The target was a putative bacterial pterin-4-alpha-carbinolamine dehydratase.

Target sequence: MAGSSTSRSALSPSEVRAGLSGLDGWSYEDDKLHRTLEFGTFREAMGFLTRIAFEAEELNHHPELFNVYSTVRIGLTTHDAGDKVSAMDLELARRINQIAWI

Starting minibinder sequence: GDKLTPEEAERFRERFIRMANELARKHGKKFLVEIFFGESQEDGRPIAFIFIFDVKPGEPPQEVAFMMNFYPAKFDFDLLRKVVEELAQ

A model of the two together, with the target as the first chain:
């Protein structure tokens, strides 16, 4: 387990874009990271949301989560960084990508 | 952080529910919307948890959508419009 703390300080737009260069499916717009995931069933979507909840709790960093039928929409921003993207948002996005198709 | 006053929370609840049902009515649908308010574990600011149920005569309400961990003061109601339109299809 990595022992270093991940920063919640605001990143510049160029830093955010650099951090996204390994994070498939995420976009950066309106000071948020966005991802939309489509599942075959509502049950699959709920299962995915549960796994996101575990990652969010571990990091103590909670995404905006939206579920409609089998679609999940995720928004990541750091409110204590002036509602800007931080390294913590990028780390959570990375973790979410690791659970999406396992 | 700062809490929503009871008046602010009730105003948000009323606006959200009114808008959701106005949009749903255009499609012949009726929703039951339940909203709970809490505090972010991250920064203590007020957050909302919203559950939307499809209501049909003679059936128990069925949950069809939820939204969680958003801040009422910064809620984008255009997102609600998109969600309800998706549910009404």
């Amino acid at each position: 387990m990595a022992g270093s703390s991940t920063s919640r300080s605001a990143l510049s737009p160029s830093e955010v874009r650099a951090g996204l260069s390994g994070l498939d499916g995420w976009s950066y717009e309106d000071d948020k990271l966005h991802r939309t995931l489509e599942f075959g069933t509502f049950r699959e979507a709920m299962g995915f949301l549960t796994r996101i909840a575990f990652e969010a709790e571990e990091l103590n960093h909670h995404p905006e989560l939206f579920n409609v039928y089998s679609t999940v929409r995720i928004g990541l921003t750091t409110h204590d960084a002036g509602d800007k993207v931080s390294a913590m948002d990028l780390e959570l996005a990375r973790r979410i990508n690791q659970i999406a198709w396992i | 952080g700062d809490k929503l006053t009871p008046e602010e929370a009730e105003r948000f609840r009323e606006r959200f529910i009114r808008m959701a049902n106005e949009l749903a009515r255009k499609h012949g649908k009726k929703f039951l919307v339940e909203i709970f308010f809490g505090e972010s574990q991250e920064d203590g600011r007020p957050i909302a948890f919203i559950f939307i149920f499809d209501v049909k005569p003679g059936e128990p309400p069925q949950e069809v959508a939820f939204m969680m961990n958003f801040y009422p003061a910064k809620f984008d109601f255009d997102l609600l419009r998109k969600v309800v339109e998706e549910l009404a299809q």

All structures here were predicted, and every reported effect rests on a model's assessment of the interface, with nothing measured.

The first design carried R45K, in the binder's second strand, and predicted binding stayed about level. Arginine and lysine are both positively charged, so the chemistry changed little. The model could not place either version on the target with confidence, and the starting sequence remained the parent sequence.

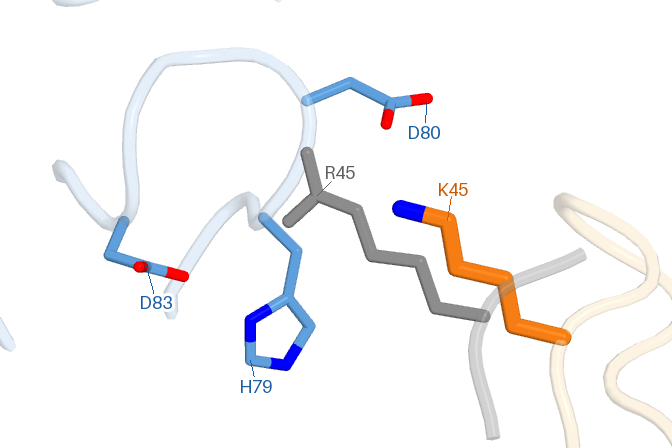
R45K is shown near target His79, Asp80 and Asp83, with the old side chain gray, the new one orange and target residues blue. Each close-up shows one of several predicted models, with close polar atoms joined by dashes; the text goes by what most predictions agree on, which may be fewer bonds.

E86K, in the second helix, rendered the binder neither more nor less potent in the prediction. The edit reversed a charge, but the binder's placement stayed uncertain, leaving no contacts to interpret. It was not kept.

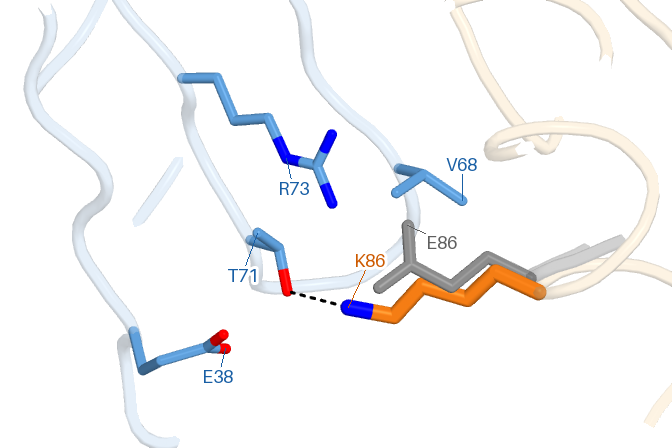
E86K is shown with target Glu38, Val68, Thr71 and Arg73.

L87A, one position along that helix, seemed highly favorable to predicted binding. The binder now took up a well-defined position, with its third strand paired against a target strand and the backbone of Ala87 hydrogen-bonded to target Tyr69. A backbone bond needs no particular side chain, so the inference is that leucine had hindered this arrangement. This design became the parent sequence.

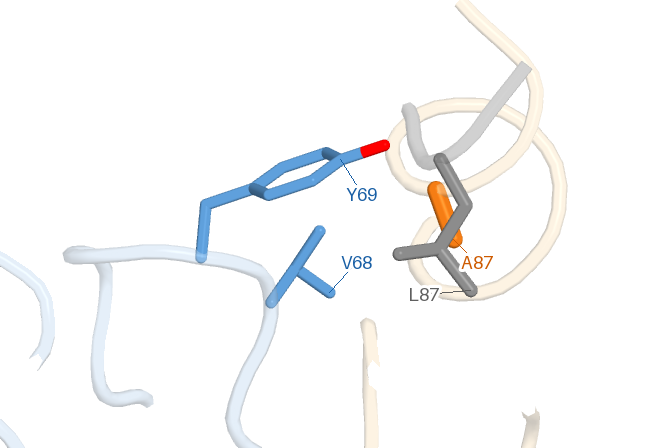
L87A is shown with target Val68 and Tyr69.

Per the model, N69I in the third strand, with L80Y and E86L in the second helix, probably impaired recognition severely. Ile69 lay against target Phe66 but lacked asparagine's hydrogen bond to the backbone of target Pro63. Leu86 kept contact with target Val68 while losing the salt bridge to Arg73, and Tyr80 met target Phe66 as leucine had. Losing these polar links may have outweighed new hydrogen bonds to target Glu64 and His79. The edits were dropped.

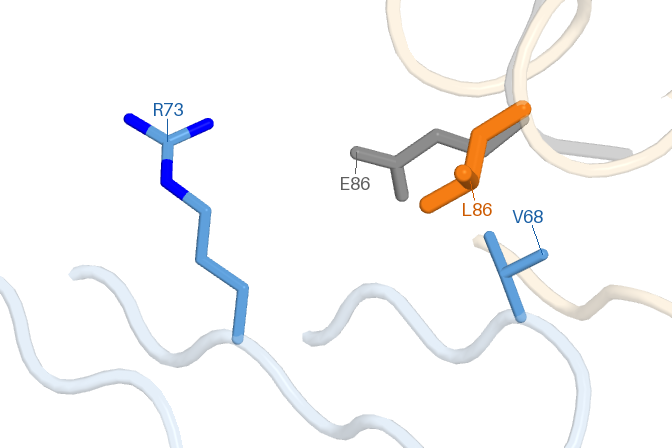
E86L is shown with target Val68 and Arg73.

The next design combined R45M, the loop edit Y71F and A87G, and was predicted to bind far more weakly than the parent sequence. Binder Arg45 had rested on target His79, Tyr71 had grazed target Glu64 and His79, and Ala87 had bonded to target Tyr69. Now no reliable complex emerged. Glycine can loosen a helix, although the lost charge or hydroxyl could also have mattered. None of the edits was kept.

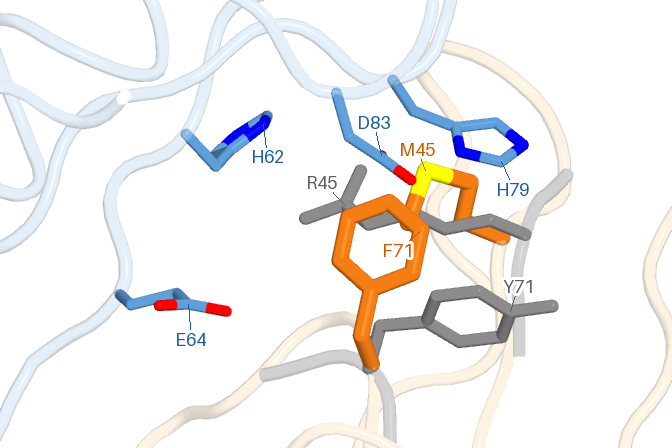
Y71F and R45M are shown with target His62, Glu64, His79 and Asp83.

F66W in the third strand, with the loop edits D43E and F75W, was expected to leave the binder much less able to bind. Binder Phe66 had nestled against target Met46, Leu49 and Asn67, binder Phe75 against target Glu64 and Phe66, and binder Asp43 against target His79. All three side chains grew, and the model no longer settled on a placement. Crowding was a plausible cause, and the design was set aside.

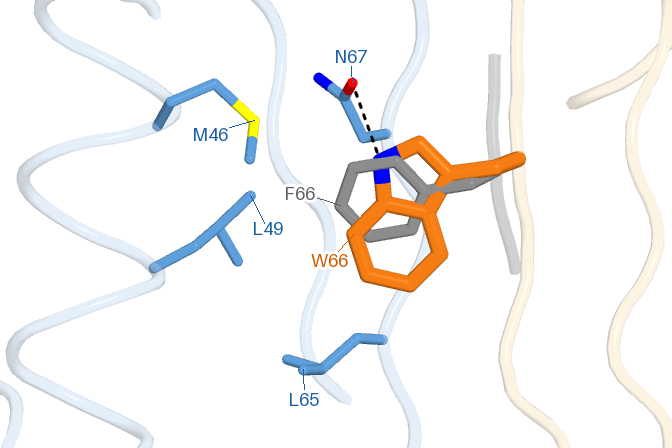
F66W is shown with target Met46, Leu49, Leu65 and Asn67.

With E86P and A87R together, predicted binding showed no clear movement. Pro86 still touched target Val68 and replaced the salt bridge to target Arg73 with a backbone hydrogen bond. Arg87 formed a salt bridge with target Glu38, as did binder Arg45 with target Asp83, while binder Phe75 lost its contacts. Gains and losses may have cancelled, and the parent sequence stood. Arginine's acceptance here suggested that size alone did not explain leucine's effect at position 87.

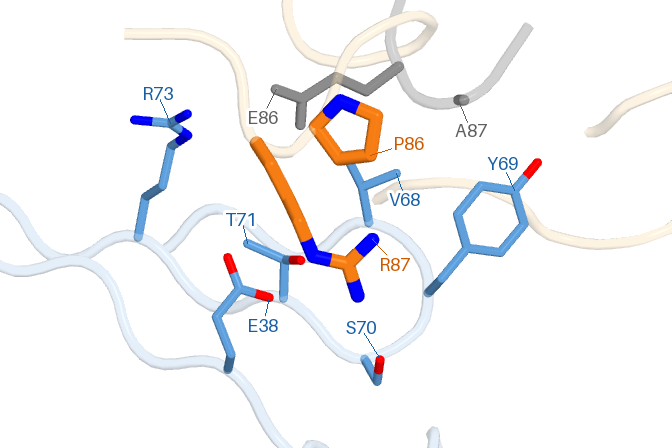
E86P and A87R are shown with target Glu38, Val68, Tyr69 and Arg73.

The loop edit K29R, paired with E86L, made the binder less potent in the model. Either residue at position 29 only brushed target Tyr69. Leu86 touched target Phe66 as well as Val68 but gave up the salt bridge to Arg73, while binder Glu42 lost a hydrogen bond to target His62. Both designs containing E86L had fallen behind, hinting that hydrophobic contact was a poor substitute for a polar link to Arg73. The pair was discarded.

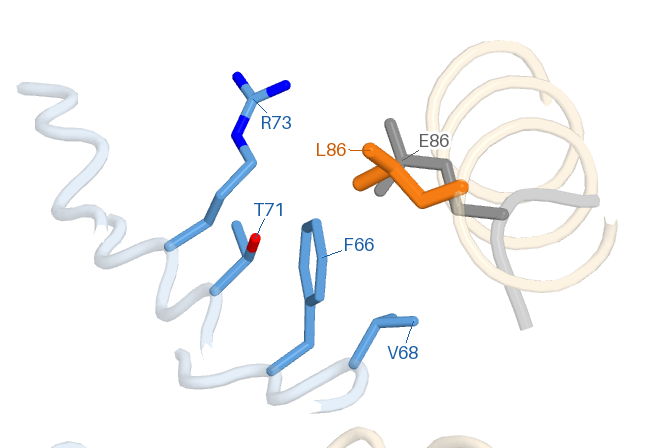
E86L is shown with target Phe66, Val68, Thr71 and Arg73.

Placed in the parent sequence, E42N in a loop and L79D in the second helix appeared strongly unfavorable to predicted binding. Glu42 had formed a salt bridge with target Arg8 and hydrogen bonds with target His61 and His62, while Leu79 had leaned on target Phe66. The design could not be placed reliably and was dropped. A shorter, neutral asparagine may have failed to sustain that network, and aspartate would put a charge against an aromatic ring. Either could have been responsible.

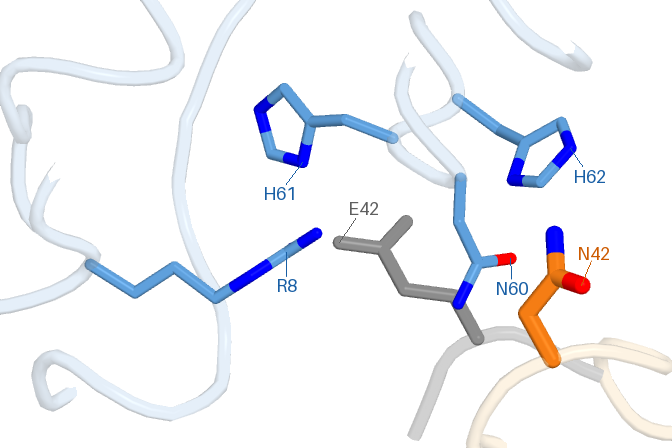
E42N, laid onto the parent sequence's pose, is shown with target Arg8, Asn60, His61 and His62.

According to the model, M67W and F70Y in the third strand, with V83E in the second helix, probably impaired recognition. Trp67 retained methionine's contact with target Phe66. Tyr70 gained a backbone hydrogen bond to target Glu64 but left target Phe66, and Glu83 lost valine's contact with target Val68. Binder Glu42 also lost its salt bridge. Thinner hydrophobic packing may have contributed, and the parent sequence was retained.

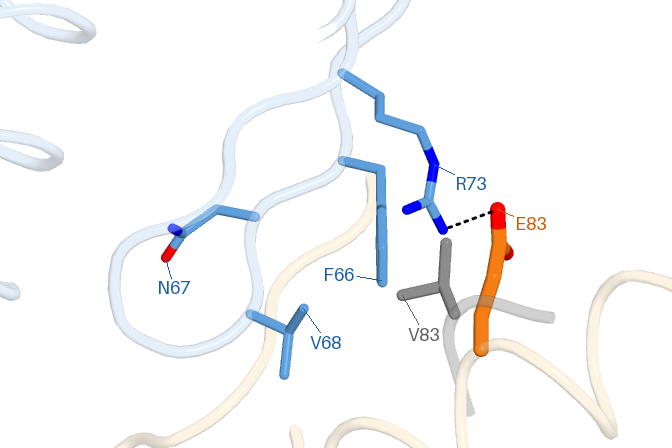
V83E is shown with target Phe66, Asn67, Val68 and Arg73.

Set against the parent sequence, a design with F70L, Y71M and F75V was predicted to bind more tightly. Leu70 preserved the contacts with target Glu64 and Phe66. Met71 made a backbone hydrogen bond to target Glu64, which tyrosine had only skimmed, whereas Val75 had no consistent contact. Elsewhere, binder Arg45 bonded to the backbone of target His62, and binder Lys74 reached target Asp83. Removing bulky rings may have let this region settle, though no edit could be credited alone. All three entered the parent sequence.

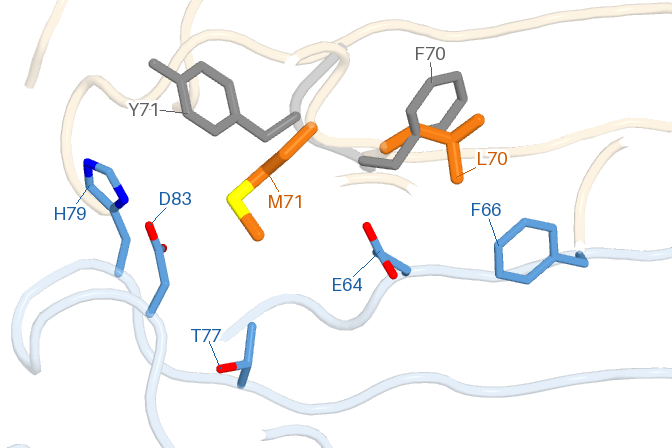
F70L and Y71M are shown with target Glu64, Phe66, His79 and Asp83.

F66L, together with L70F to restore the earlier phenylalanine, was expected to leave the binder better able to bind. Leu66 kept the backbone pairing with target Asn67 but gave up packing against target Met46 and Leu49. Phe70 touched the same residues as leucine had. New contacts joined binder Met71, Leu80 and Lys82 to target His79, Phe66 and Arg73, respectively. The binder may have seated itself more snugly overall, and both edits were carried forward.

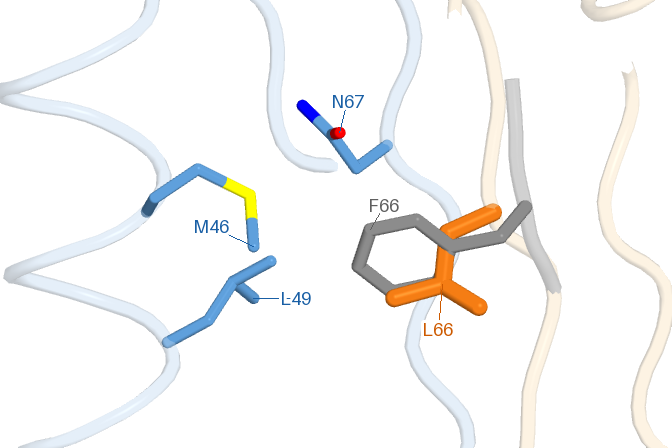
F66L is shown with target Met46, Leu49 and Asn67.

For M67F combined with the helix edits L79Q and K82E, the predicted direction of binding was downward. Phe67 and Gln79 both stayed against target Phe66, and Glu82 turned a like-charge encounter with target Arg73 into a salt bridge. These contacts did not explain the decline, although polar glutamine may have suited the ring less well than leucine. The design was dropped, a reminder that a new salt bridge need not improve the whole interface.

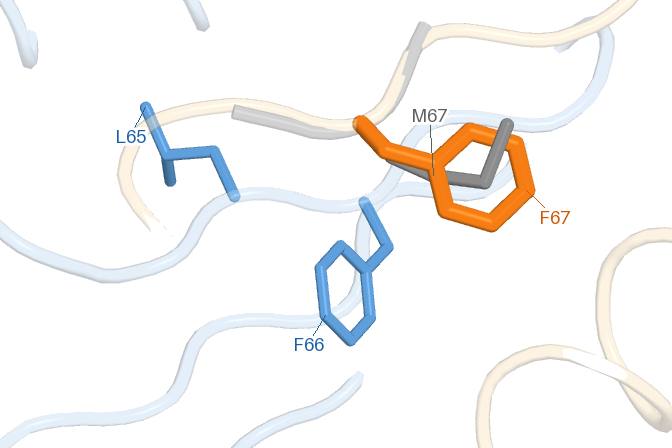
M67F is shown with target Leu65 and Phe66.

S40D in the first strand, with L66F and M67F, rendered the binder far less potent in the prediction. Binder Phe66 regained target Met46 and Leu49, and Phe67 kept the contact with target Phe66. Where serine had made no lasting contact, Asp40 hydrogen-bonded to target His62, but binder Glu42 lost its own bonds to that histidine. The nearby acids may have competed for one partner, though M67F was also common to this setback and the previous one. No edit was kept.

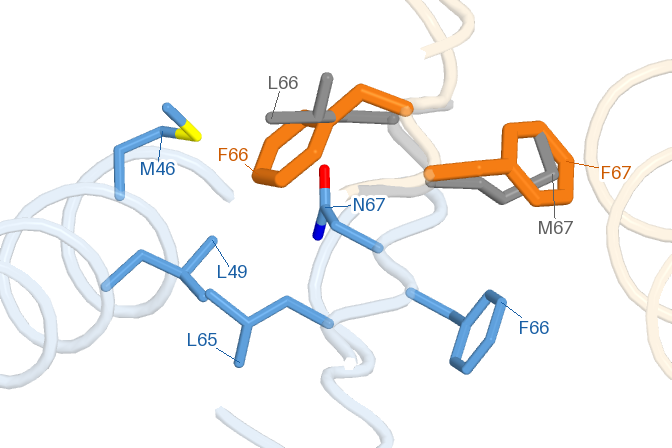
L66F and M67F are shown with target Met46, Leu49, Leu65, Phe66 and Asn67.

A65E and L66I in the third strand, with L79I, seemed very unfavorable to modelled binding. Ala65 had sat against target Val68, Leu66 had paired with target Asn67, and Leu79 had touched target Phe66. With the edits, the binder's placement became uncertain. A charge beside the valine, or isoleucine's branching close to the backbone, could have disturbed the fit. The parent sequence stayed unchanged.

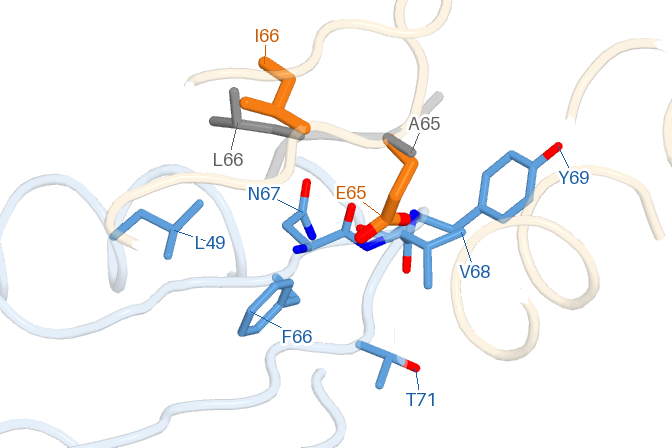
L66I and A65E, laid onto the parent sequence's pose, are shown with target Leu49, Phe66, Asn67 and Val68.

The model indicated that D43T, with M68V in the third strand, probably impaired recognition greatly. Thr43 kept target His79 and added Asp80, while Val68 preserved methionine's backbone pairing and packing with target Leu65. Binder Arg45 exchanged its bond to the backbone of target His62 for a salt bridge with target Asp83. These modest shifts did not readily account for so large a fall, and the edits were rejected.

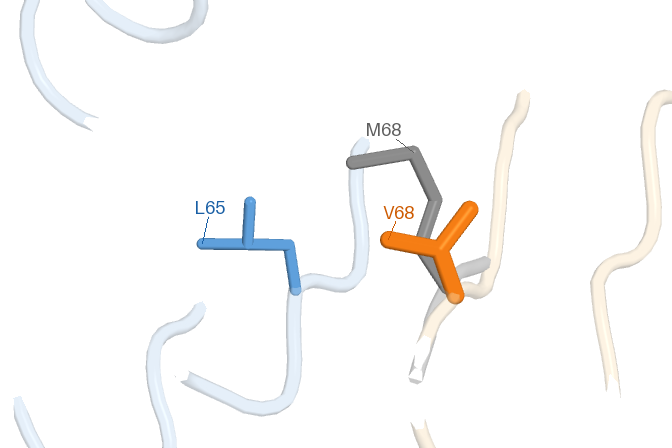
M68V is shown with target Leu65.

A design bearing M68H and the loop edits M71H and K74Y was expected to be far less able to bind. His68 held on to target Leu65, but His71 lost methionine's contact with target His79, and Tyr74 lost lysine's salt bridge to target Asp83. Binder Arg45 again released the backbone of target His62, which binder Asn69 took up. A looser hold by the loop was a plausible cause, and these edits were not adopted.

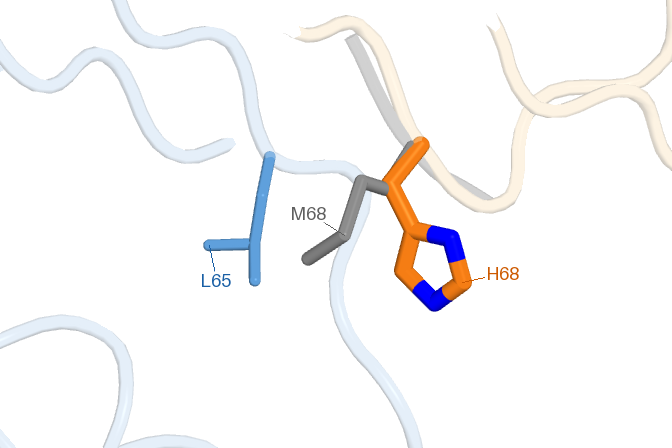
M68H is shown with target Leu65.

The best design overall came from the F66L and L70F step. It differed from the start by F66L, Y71M, F75V and L87A, and was predicted to bind far better.

Final sequence: GDKLTPEEAERFRERFIRMANELARKHGKKFLVEIFFGESQEDGRPIAFIFIFDVKPGEPPQEVALMMNFMPAKVDFDLLRKVVEEAAQ

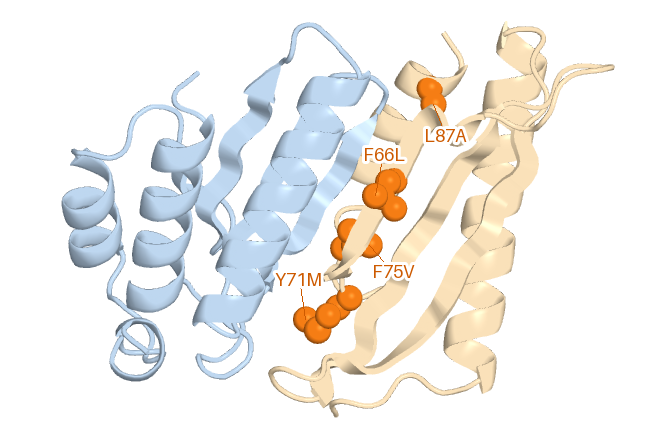
The whole final complex is shown with the target pale blue, the binder pale orange and the side chains that differ from the start as orange spheres.

For this target, the predictions favored a binder strand whose positions 64, 66 and 68 paired backbone to backbone with target Tyr69, Asn67 and Leu65. Alongside it, nonpolar binder residues Met67, Phe70, Leu79 and Leu80 covered target Phe66, while binder Ala65 and Val83 covered target Val68. The clearest single preference was alanine over leucine at binder position 87. Binder Leu66, Met71 and Val75 were favored over aromatic residues, though only in combination with other edits.

Around that core, the predictions favored polar partners: binder Glu42 for target Arg8, His61 and His62, binder Arg45 and Asn69 for the target backbone at His62 and Pro63, binder Lys74 for target Asp83, and binder Glu86 for target Arg73. They disfavored designs with acidic or polar residues at binder positions 65, 79 or 83, aromatic rings at 67, tryptophan at 66, leucine at 86, or replacements for Met68. Because those edits all came in groups, each is a caution whose individual effect remains uncertain.